User: The target is a coiled coil domain-containing protein from Gammaproteobacteria: MSKSRDQMVAAIKAQLDETNEMLDDLEKKASKASSDAQAKYEEQIAKLQKQSEEVQTKLTEMAKAGEESWRELLAEAEKMRDAFIHSINYFRSQL

The starting binder is a nanobody: QVQLVESGGGVVQTGDSLMLSCTVSGHVSSTSYMGWFRQTPRKQREFVAAISYSGSITIYGNSVKGRFTVSRDNAKNMVYLRMNSLKPEDTAVYFCAVIRLIYDVDDALENVKYWGQGTQVTVSS

The predicted pose of the binder on its target:
Amino acid sequence: MSKSRDQMVAAIKAQLDETNEMLDDLEKKASKASSDAQAKYEEQIAKLQKQSEEVQTKLTEMAKAGEESWRELLAEAEKMRDAFIHSINYFRSQL
Amino acid sequence: QVQLVESGGGVVQTGDSLMLSCTVSGHVSSTSYMGWFRQTPRKQREFVAAISYSGSITIYGNSVKGRFTVSRDNAKNMVYLRMNSLKPEDTAVYFCAVIRLIYDVDDALENVKYWGQGTQVTVSS
């Protein structure tokens, strides 16, 4: 029905897929870290995993929303996506 | 290098319950869903159920909603499908799958990254 909603959902999904690949890379690197460092990496990765799921949940809500409500959800989804991308990039820069 | 091995299939009667298991080996991203599809001859694989890494998000196909339950045990690297109130139309080969991010049942098939070998479930009338 709504081309704009479908386009925005697809754009956010593509960015989330790309960012989730970065998180997957971090998970692989953390699994190879020393045992002393693993607990710290695991804590940070758990926070990133939660952020990813929050964006995924919002994306699902937006995809199911009617014409009047999906634009409000879009603003929330974009905010959460940006926070997730920022968190990922910051953590990668610390490695 | 990801391997998915299903077990628990078999022949059962209408109304019975059955639990399928999937053993997951290799690295699977925590942002991936684990899920189940089923297939009858000459048909495209049908989405059955999926569950997020944390288990906080579960998704079901309309034909199985209320009868089937997907779950996982990350400590054991296992994914399960409990099938209650089985009907002859549930007869199919059931596949475990690793699925990318999905937000709609219709997108699930195109987002599958890895497939299992499949296990046959046959429901007699």

Where do they meet?

Advisor: All structures and binding outcomes here are computed, not measured. Numbering runs sequentially along each chain, without an antibody scheme. The site is a helical surface. The binder's CDR1 loop lies near target Asn20, Asp24, Glu27 and Gln49, CDR2 near target Glu53, and CDR3 near target Val9, Lys13 and Leu59.

User: The first trial makes Tyr53→Trp and Leu101→Phe. Tyr53 grazes target Gln49 and Glu53, while Leu101 packs against target Lys13, Leu16 and Gln56. Does binding go down?

Advisor: Yes, predicted binding falls sharply, and no reliable pose emerges. Either larger ring might crowd the helices.

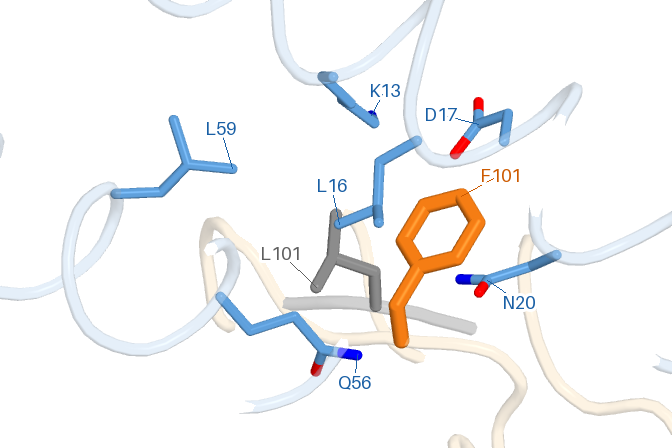
Leu101→Phe near target Lys13, Leu16 and Gln56, with the old side chain gray, the new one orange and target residues blue. Here and below, any dashes link polar atoms that lie close in one sampled model; the description keeps to bonds found in a majority of the models.

User: Next is Ile102→Thr, where the isoleucine just brushes target Thr60. Is this variant better or worse than the running best?

Advisor: Worse; predicted binding drops and the pose becomes uncertain. So faint a contact doesn't explain the loss.

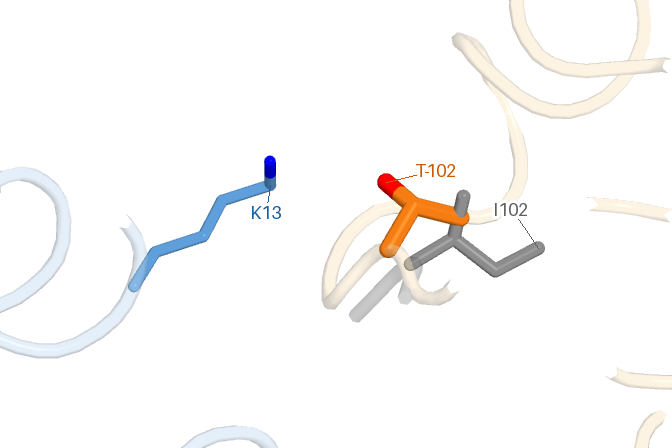
Ile102→Thr, shown with target Lys13.

User: Binder Ser30 hydrogen-bonds to target Glu27 and Gln49. Is Ser30→Gln a downgrade?

Advisor: Yes, a predicted downgrade, with no dependable pose. Glutamine can also hydrogen-bond, but is probably too long for the spacing that suits serine.

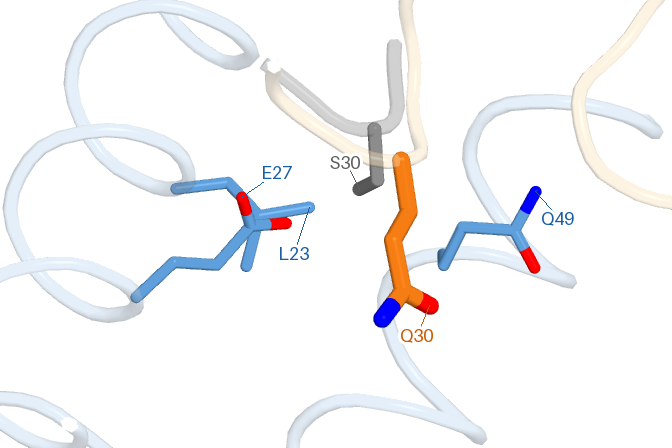
Ser30→Gln near target Leu23, Glu27 and Gln49.

User: Tell me plainly whether Tyr53→Leu with Ile57→Lys helps or harms. Tyr53 skims target Gln49 and Glu53, and Ile57 skims target Glu53 and Thr57.

Advisor: Neither, really, in the prediction, so the starting design stays. Leu53 has no stable contact, and Lys57 only grazes target Thr57. The backbone at binder 102 and 103 gains hydrogen bonds to target Gln56 and Thr60, perhaps offsetting bonds lost by binder Tyr33 and the Ser54 backbone.

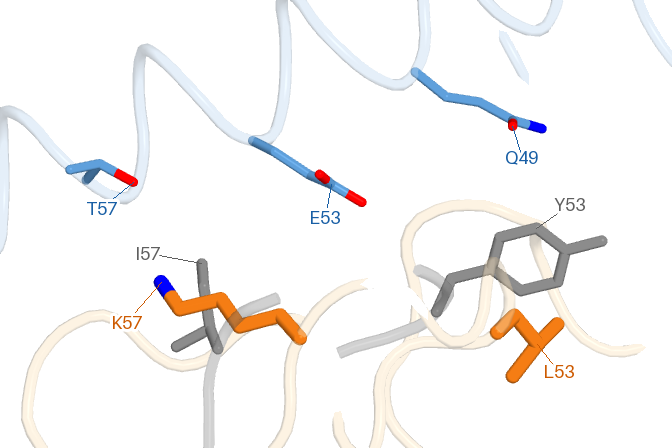
Tyr53→Leu and Ile57→Lys near target Gln49, Glu53 and Thr57.

User: Binder Thr31 rests on target Asn20 and Leu23, and Tyr33 hydrogen-bonds to target Gln56. What would you expect from Thr31→Leu with Tyr33→Ser?

Advisor: Expect weaker binding; the pose is unresolved. Leucine may fit poorly, or serine may leave a gap, and this trial cannot separate the two.

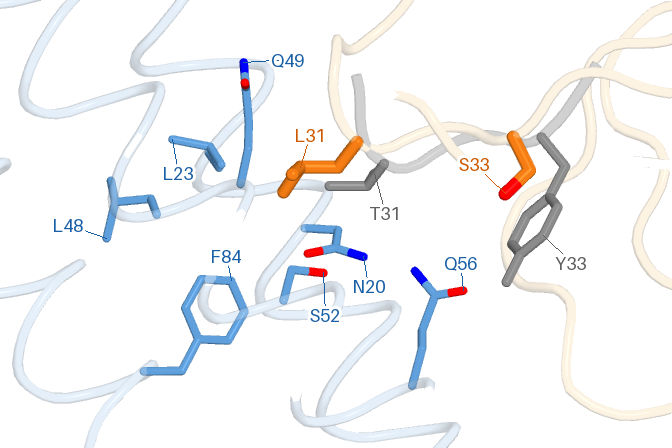
Thr31→Leu and Tyr33→Ser near target Asn20, Leu23 and Gln56.

User: Binder Lys113 lightly touches target Glu21. Is binding preserved with Lys113→Asp?

Advisor: No, predicted binding is greatly reduced, without a trustworthy pose. Reversing the charge beside a glutamate likely turns attraction into repulsion.

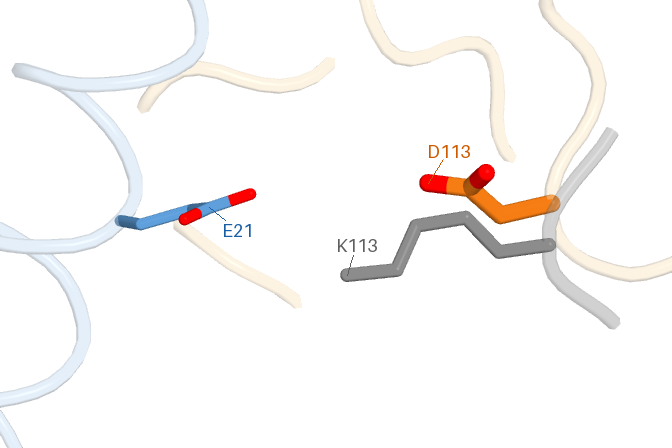
Lys113→Asp beside target Glu21.

User: Binder Ser56 hydrogen-bonds to target Glu53, and Leu101 sits against target Lys13, Leu16 and Gln56. After Ser56→Arg and Leu101→Ser, does binding go down?

Advisor: No, it is predicted to go up, making this the running best. Arg56 forms a salt bridge with target Glu53, Ser101 hydrogen-bonds to target Lys13 and Asp17, and Tyr33 now packs against target Gln56. Both substitutions plausibly suit their charged neighbors, though neither is isolated.

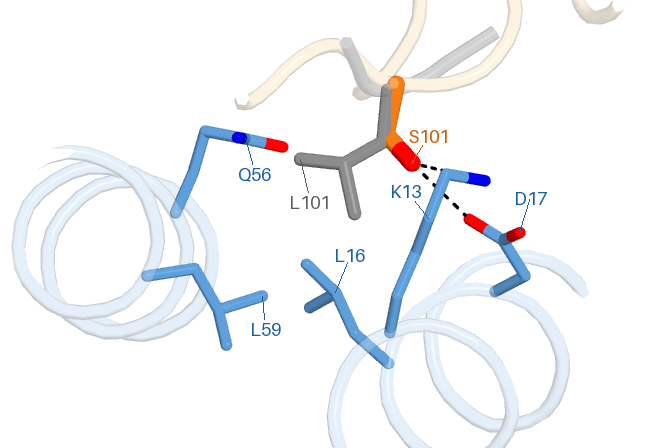
Leu101→Ser near target Lys13, Leu16 and Asp17.

User: Now Ser30→Gly with Ser101→Glu. Ser30 bonds to target Glu27 and Gln49, and Ser101 to target Lys13 and Asp17. Better or worse?

Advisor: Much worse by prediction, with no convincing pose. Glycine lacks the bonding hydroxyl, and glutamate could be repelled by target Asp17.

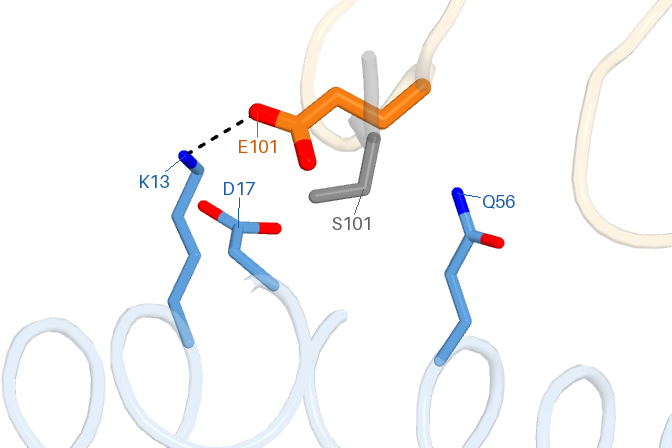
Ser101→Glu near target Lys13, Asp17 and Gln56.

User: Binder His27 hydrogen-bonds to target Asp24 and packs against it and Lys28. The Ile102 backbone bonds to target Gln56. Is His27→Asn with Ile102→Tyr a downgrade?

Advisor: Yes, a computed downgrade. Tyr102 keeps the backbone bond, but Asn27 makes no lasting contact and Ser29 leaves target Asp24. Ser101 trades target Lys13 and Asp17 for Asn20. Looser contact in either loop could be responsible.

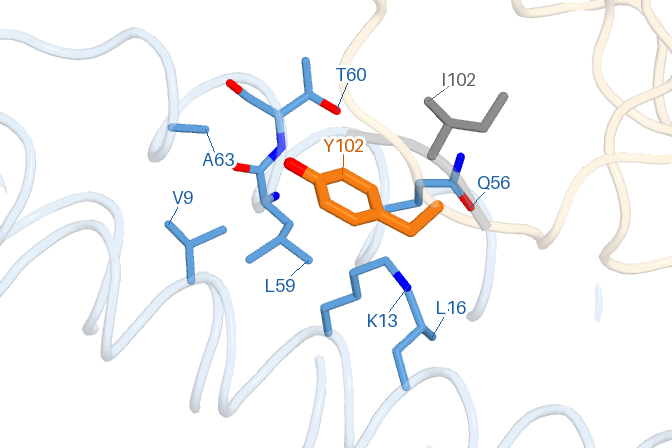
Ile102→Tyr near target Lys13, Gln56 and Thr60.

User: Binder Ile57 leans on target Glu53. Does Ile57→Thr help or harm?

Advisor: It harms predicted binding. Threonine only brushes target Glu53 and Thr57, so it is probably too short to pack as well.

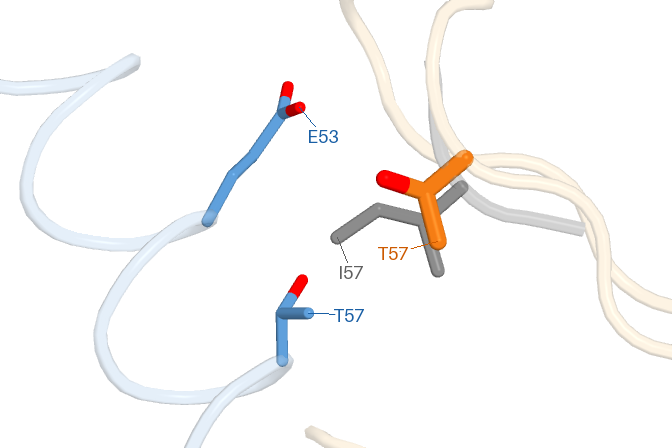
Ile57→Thr beside target Glu53 and Thr57.

User: Binder Tyr33 packs against target Gln56. What would you expect from Tyr33→Leu?

Advisor: Expect stronger binding; this becomes the running best. Leu33 hardly reaches target Gln56, but Ile57 now packs against that residue and Ser101 hydrogen-bonds to it. Ser101 also swaps its side-chain bonds to target Lys13 and Asp17 for a backbone bond to Lys13. Removing the ring may let neighboring residues settle closer.

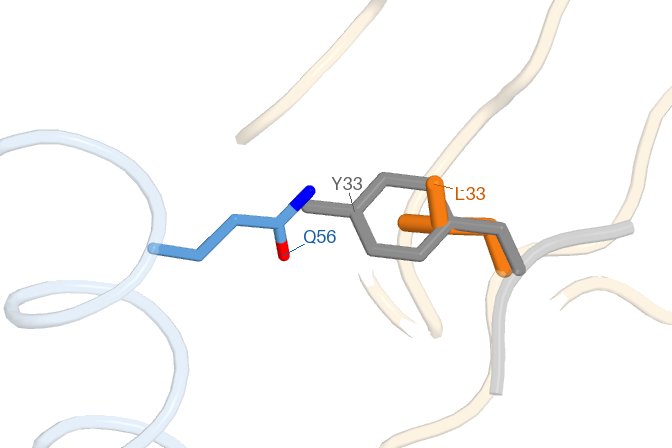
Tyr33→Leu beside target Gln56.

User: Binder Ser29 rests on target Asp24, Thr31 on target Asn20 and Leu23, and Arg100 grazes target Asp17. Is binding preserved with Ser29→Ala, Thr31→Asp and Arg100→Gly?

Advisor: No, it is heavily reduced in the prediction, and the pose is in doubt. Adding an acid and removing a positive charge probably suits this acidic stretch badly, though no single substitution can be blamed.

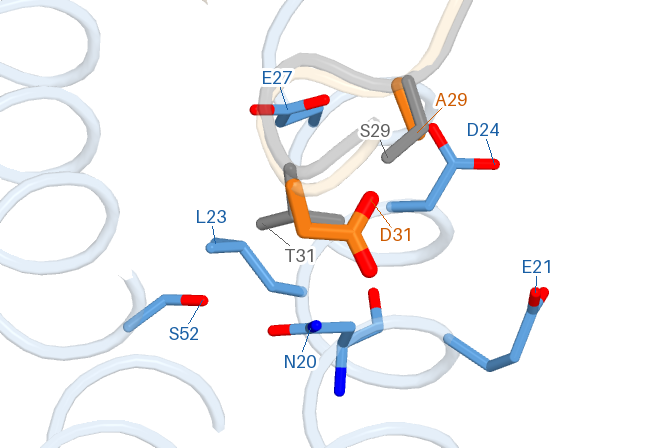
Ser29→Ala and Thr31→Asp laid onto the earlier design's pose, near target Asn20, Leu23 and Asp24.

User: Binder Thr31 contacts target Asn20 and Leu23, while Tyr103 packs against target Val9, Lys13, Leu59 and Ala63. After Thr31→Arg and Tyr103→Asp, does binding go down?

Advisor: Yes, steeply in the prediction, with no credible pose. Aspartate replaces a ring with a charge on a largely hydrophobic patch, which is likely costly. Arginine may also fit poorly at 31.

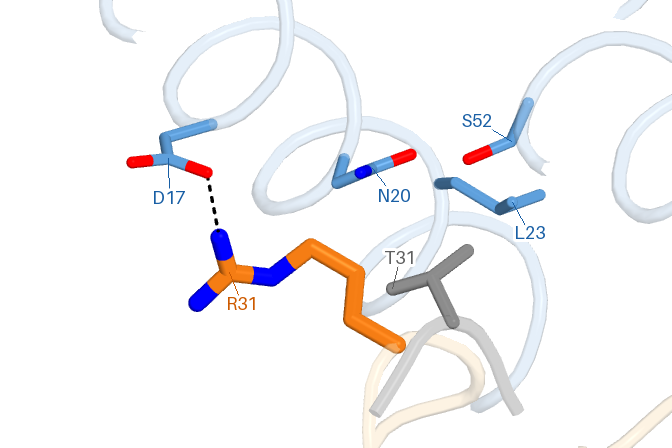
Thr31→Arg near target Asn20 and Leu23.

User: Binder Tyr53 now packs against target Gln49, and Arg56 has its salt bridge to target Glu53. Is Tyr53→Arg with Arg56→Lys better or worse?

Advisor: Better; predicted binding improves, and both carry forward. Arg53 only skims target Gln49, and Lys56 packs against target Glu53 without the bridge. Ile57 gains packing on target Thr57 and Arg100 on target Asp17, but Ser101 loses contacts with target Lys13 and Gln56, and binder Lys65 approaches the like-charged target Lys64. These mixed changes don't clearly explain the gain.

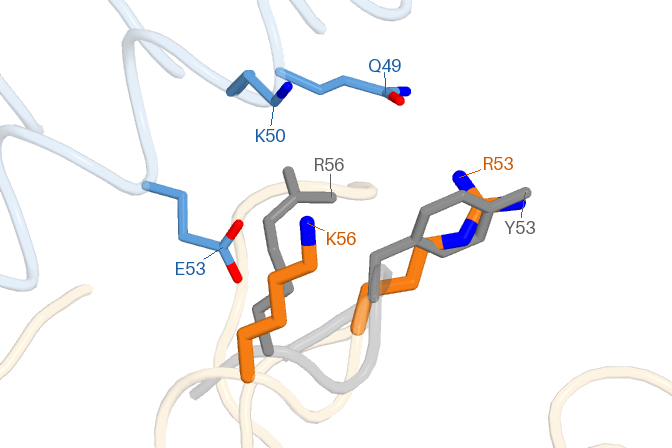
Tyr53→Arg and Arg56→Lys near target Gln49, Lys50 and Glu53.

User: Binder Lys56 lies against target Glu53, and the Ile102 backbone bonds to target Gln56. Is Lys56→Arg with Ile102→Thr a downgrade?

Advisor: Yes, a large predicted one, although the salt bridge returns and the backbone bond survives. His27 loses packing on target Asp24, and Ile57 on target Thr57. Thr102 is the likelier cause, since it also hurts alone; isoleucine may support the loop's shape.

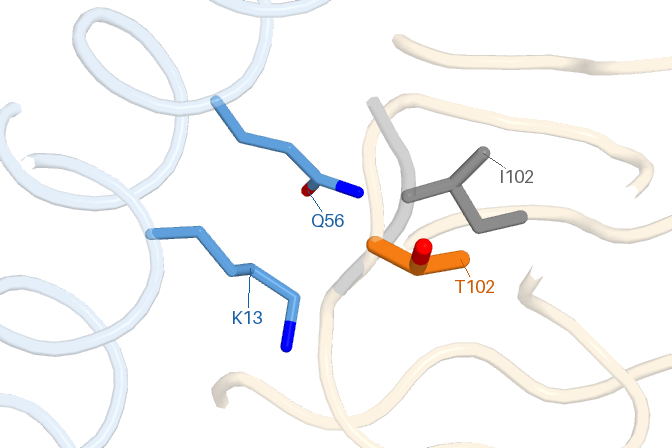
Ile102→Thr near target Lys13 and Gln56.

User: Binder Ser52 hydrogen-bonds to target Glu53, Lys56 packs against it, and Asn111 hydrogen-bonds to target Lys13. Do Ser52→Asn, Lys56→Arg and Asn111→Asp together help or harm?

Advisor: They help predicted binding and give a new running best. Asn52 keeps the hydrogen bond, while Arg56 both packs against target Glu53 and bridges to it. Asp111 forms a salt bridge with target Lys13, despite lying near target Asp17. The charge pairs plausibly drive the gain, but the credit is shared.

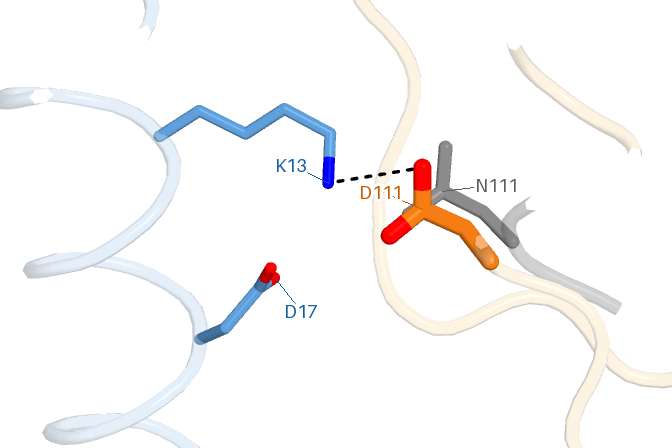
Asn111→Asp near target Lys13 and Asp17.

User: Binder Arg56 and Asp111 pair with target Glu53 and Lys13, respectively. What would you expect from Arg56→Tyr with Asp111→Val?

Advisor: Expect weaker binding. Tyr56 still packs against target Glu53, but Val111 scarcely reaches target Lys13. Ser101 now bonds to that lysine through its backbone instead and packs against target Leu16, which apparently cannot make up for losing both salt bridges.

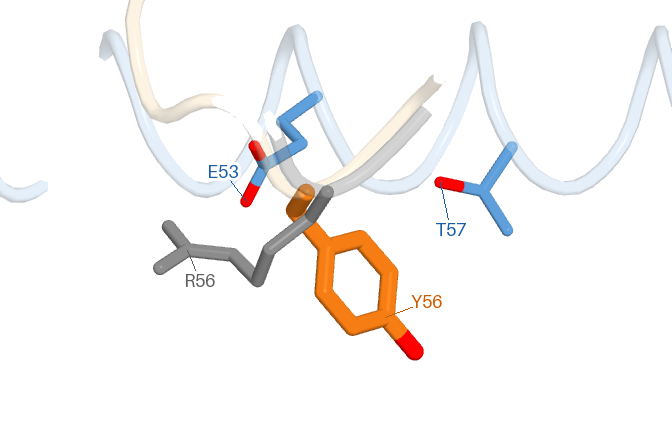
Arg56→Tyr near target Glu53 and Thr57.

User: Binder Ser54 hydrogen-bonds to target Glu53, and Asp111 bridges to target Lys13, close to Asp17. Is binding preserved with Ser54→Asn and Asp111→Trp?

Advisor: No, predicted binding is reduced. Asn54 bonds to target Glu53, but Asn52 no longer does, and Trp111 merely packs against target Lys13. Ser101 gains backbone bonds to target Lys13 and Asp17 and packing on Leu16, yet the lost charge pair and Asn52 bond probably matter more.

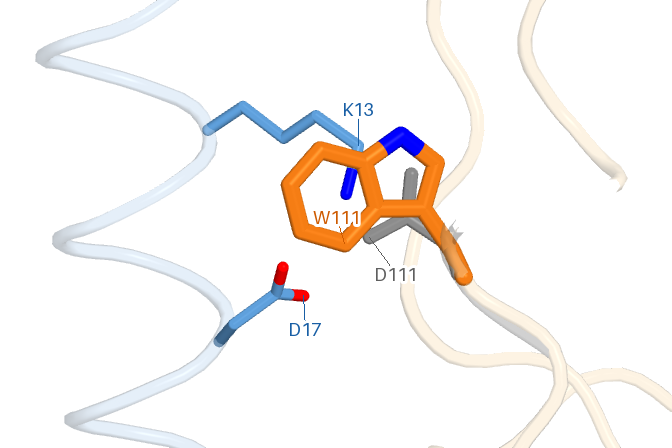
Asp111→Trp near target Lys13 and Asp17.

User: Which design is best overall?

Advisor: The one carrying Tyr33→Leu, Ser52→Asn, Tyr53→Arg, Ser56→Arg, Leu101→Ser and Asn111→Asp. It is predicted to bind far better than the starting design, with a confidently modelled interface.

Its sequence is: QVQLVESGGGVVQTGDSLMLSCTVSGHVSSTSLMGWFRQTPRKQREFVAAINRSGRITIYGNSVKGRFTVSRDNAKNMVYLRMNSLKPEDTAVYFCAVIRSIYDVDDALEDVKYWGQGTQVTVSS

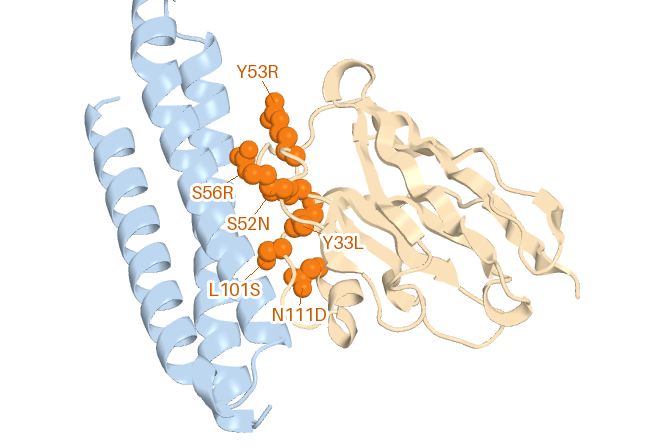
The final complex, with the target pale blue, the binder pale orange and side chains that differ from the start as orange spheres.

User: What does this target want from a binder?

Advisor: The predictions favor matched charges: binder Arg56 at target Glu53, Asp111 at target Lys13, and Lys113 at target Glu21. They also favor compact hydrogen-bonding side chains, with Ser30 at target Glu27 and Gln49, Asn52 and Ser54 at target Glu53, and Ser101 between target Lys13 and Asp17. Binder His27 and Thr31 contact target Asp24 and Asn20, respectively, and are worth keeping.

For packing, they favor binder Tyr103 on target Val9, Leu59, Met62 and Ala63, isoleucine at binder 57 and 102, and leucine over tyrosine at 33.

They argue against glutamine at binder 30, threonine at 57 or 102, and aspartate at 113. Acids at binder 31, 101 or 103 and uncharged replacements for Asp111 also look unfavorable, though that evidence comes only from combined substitutions.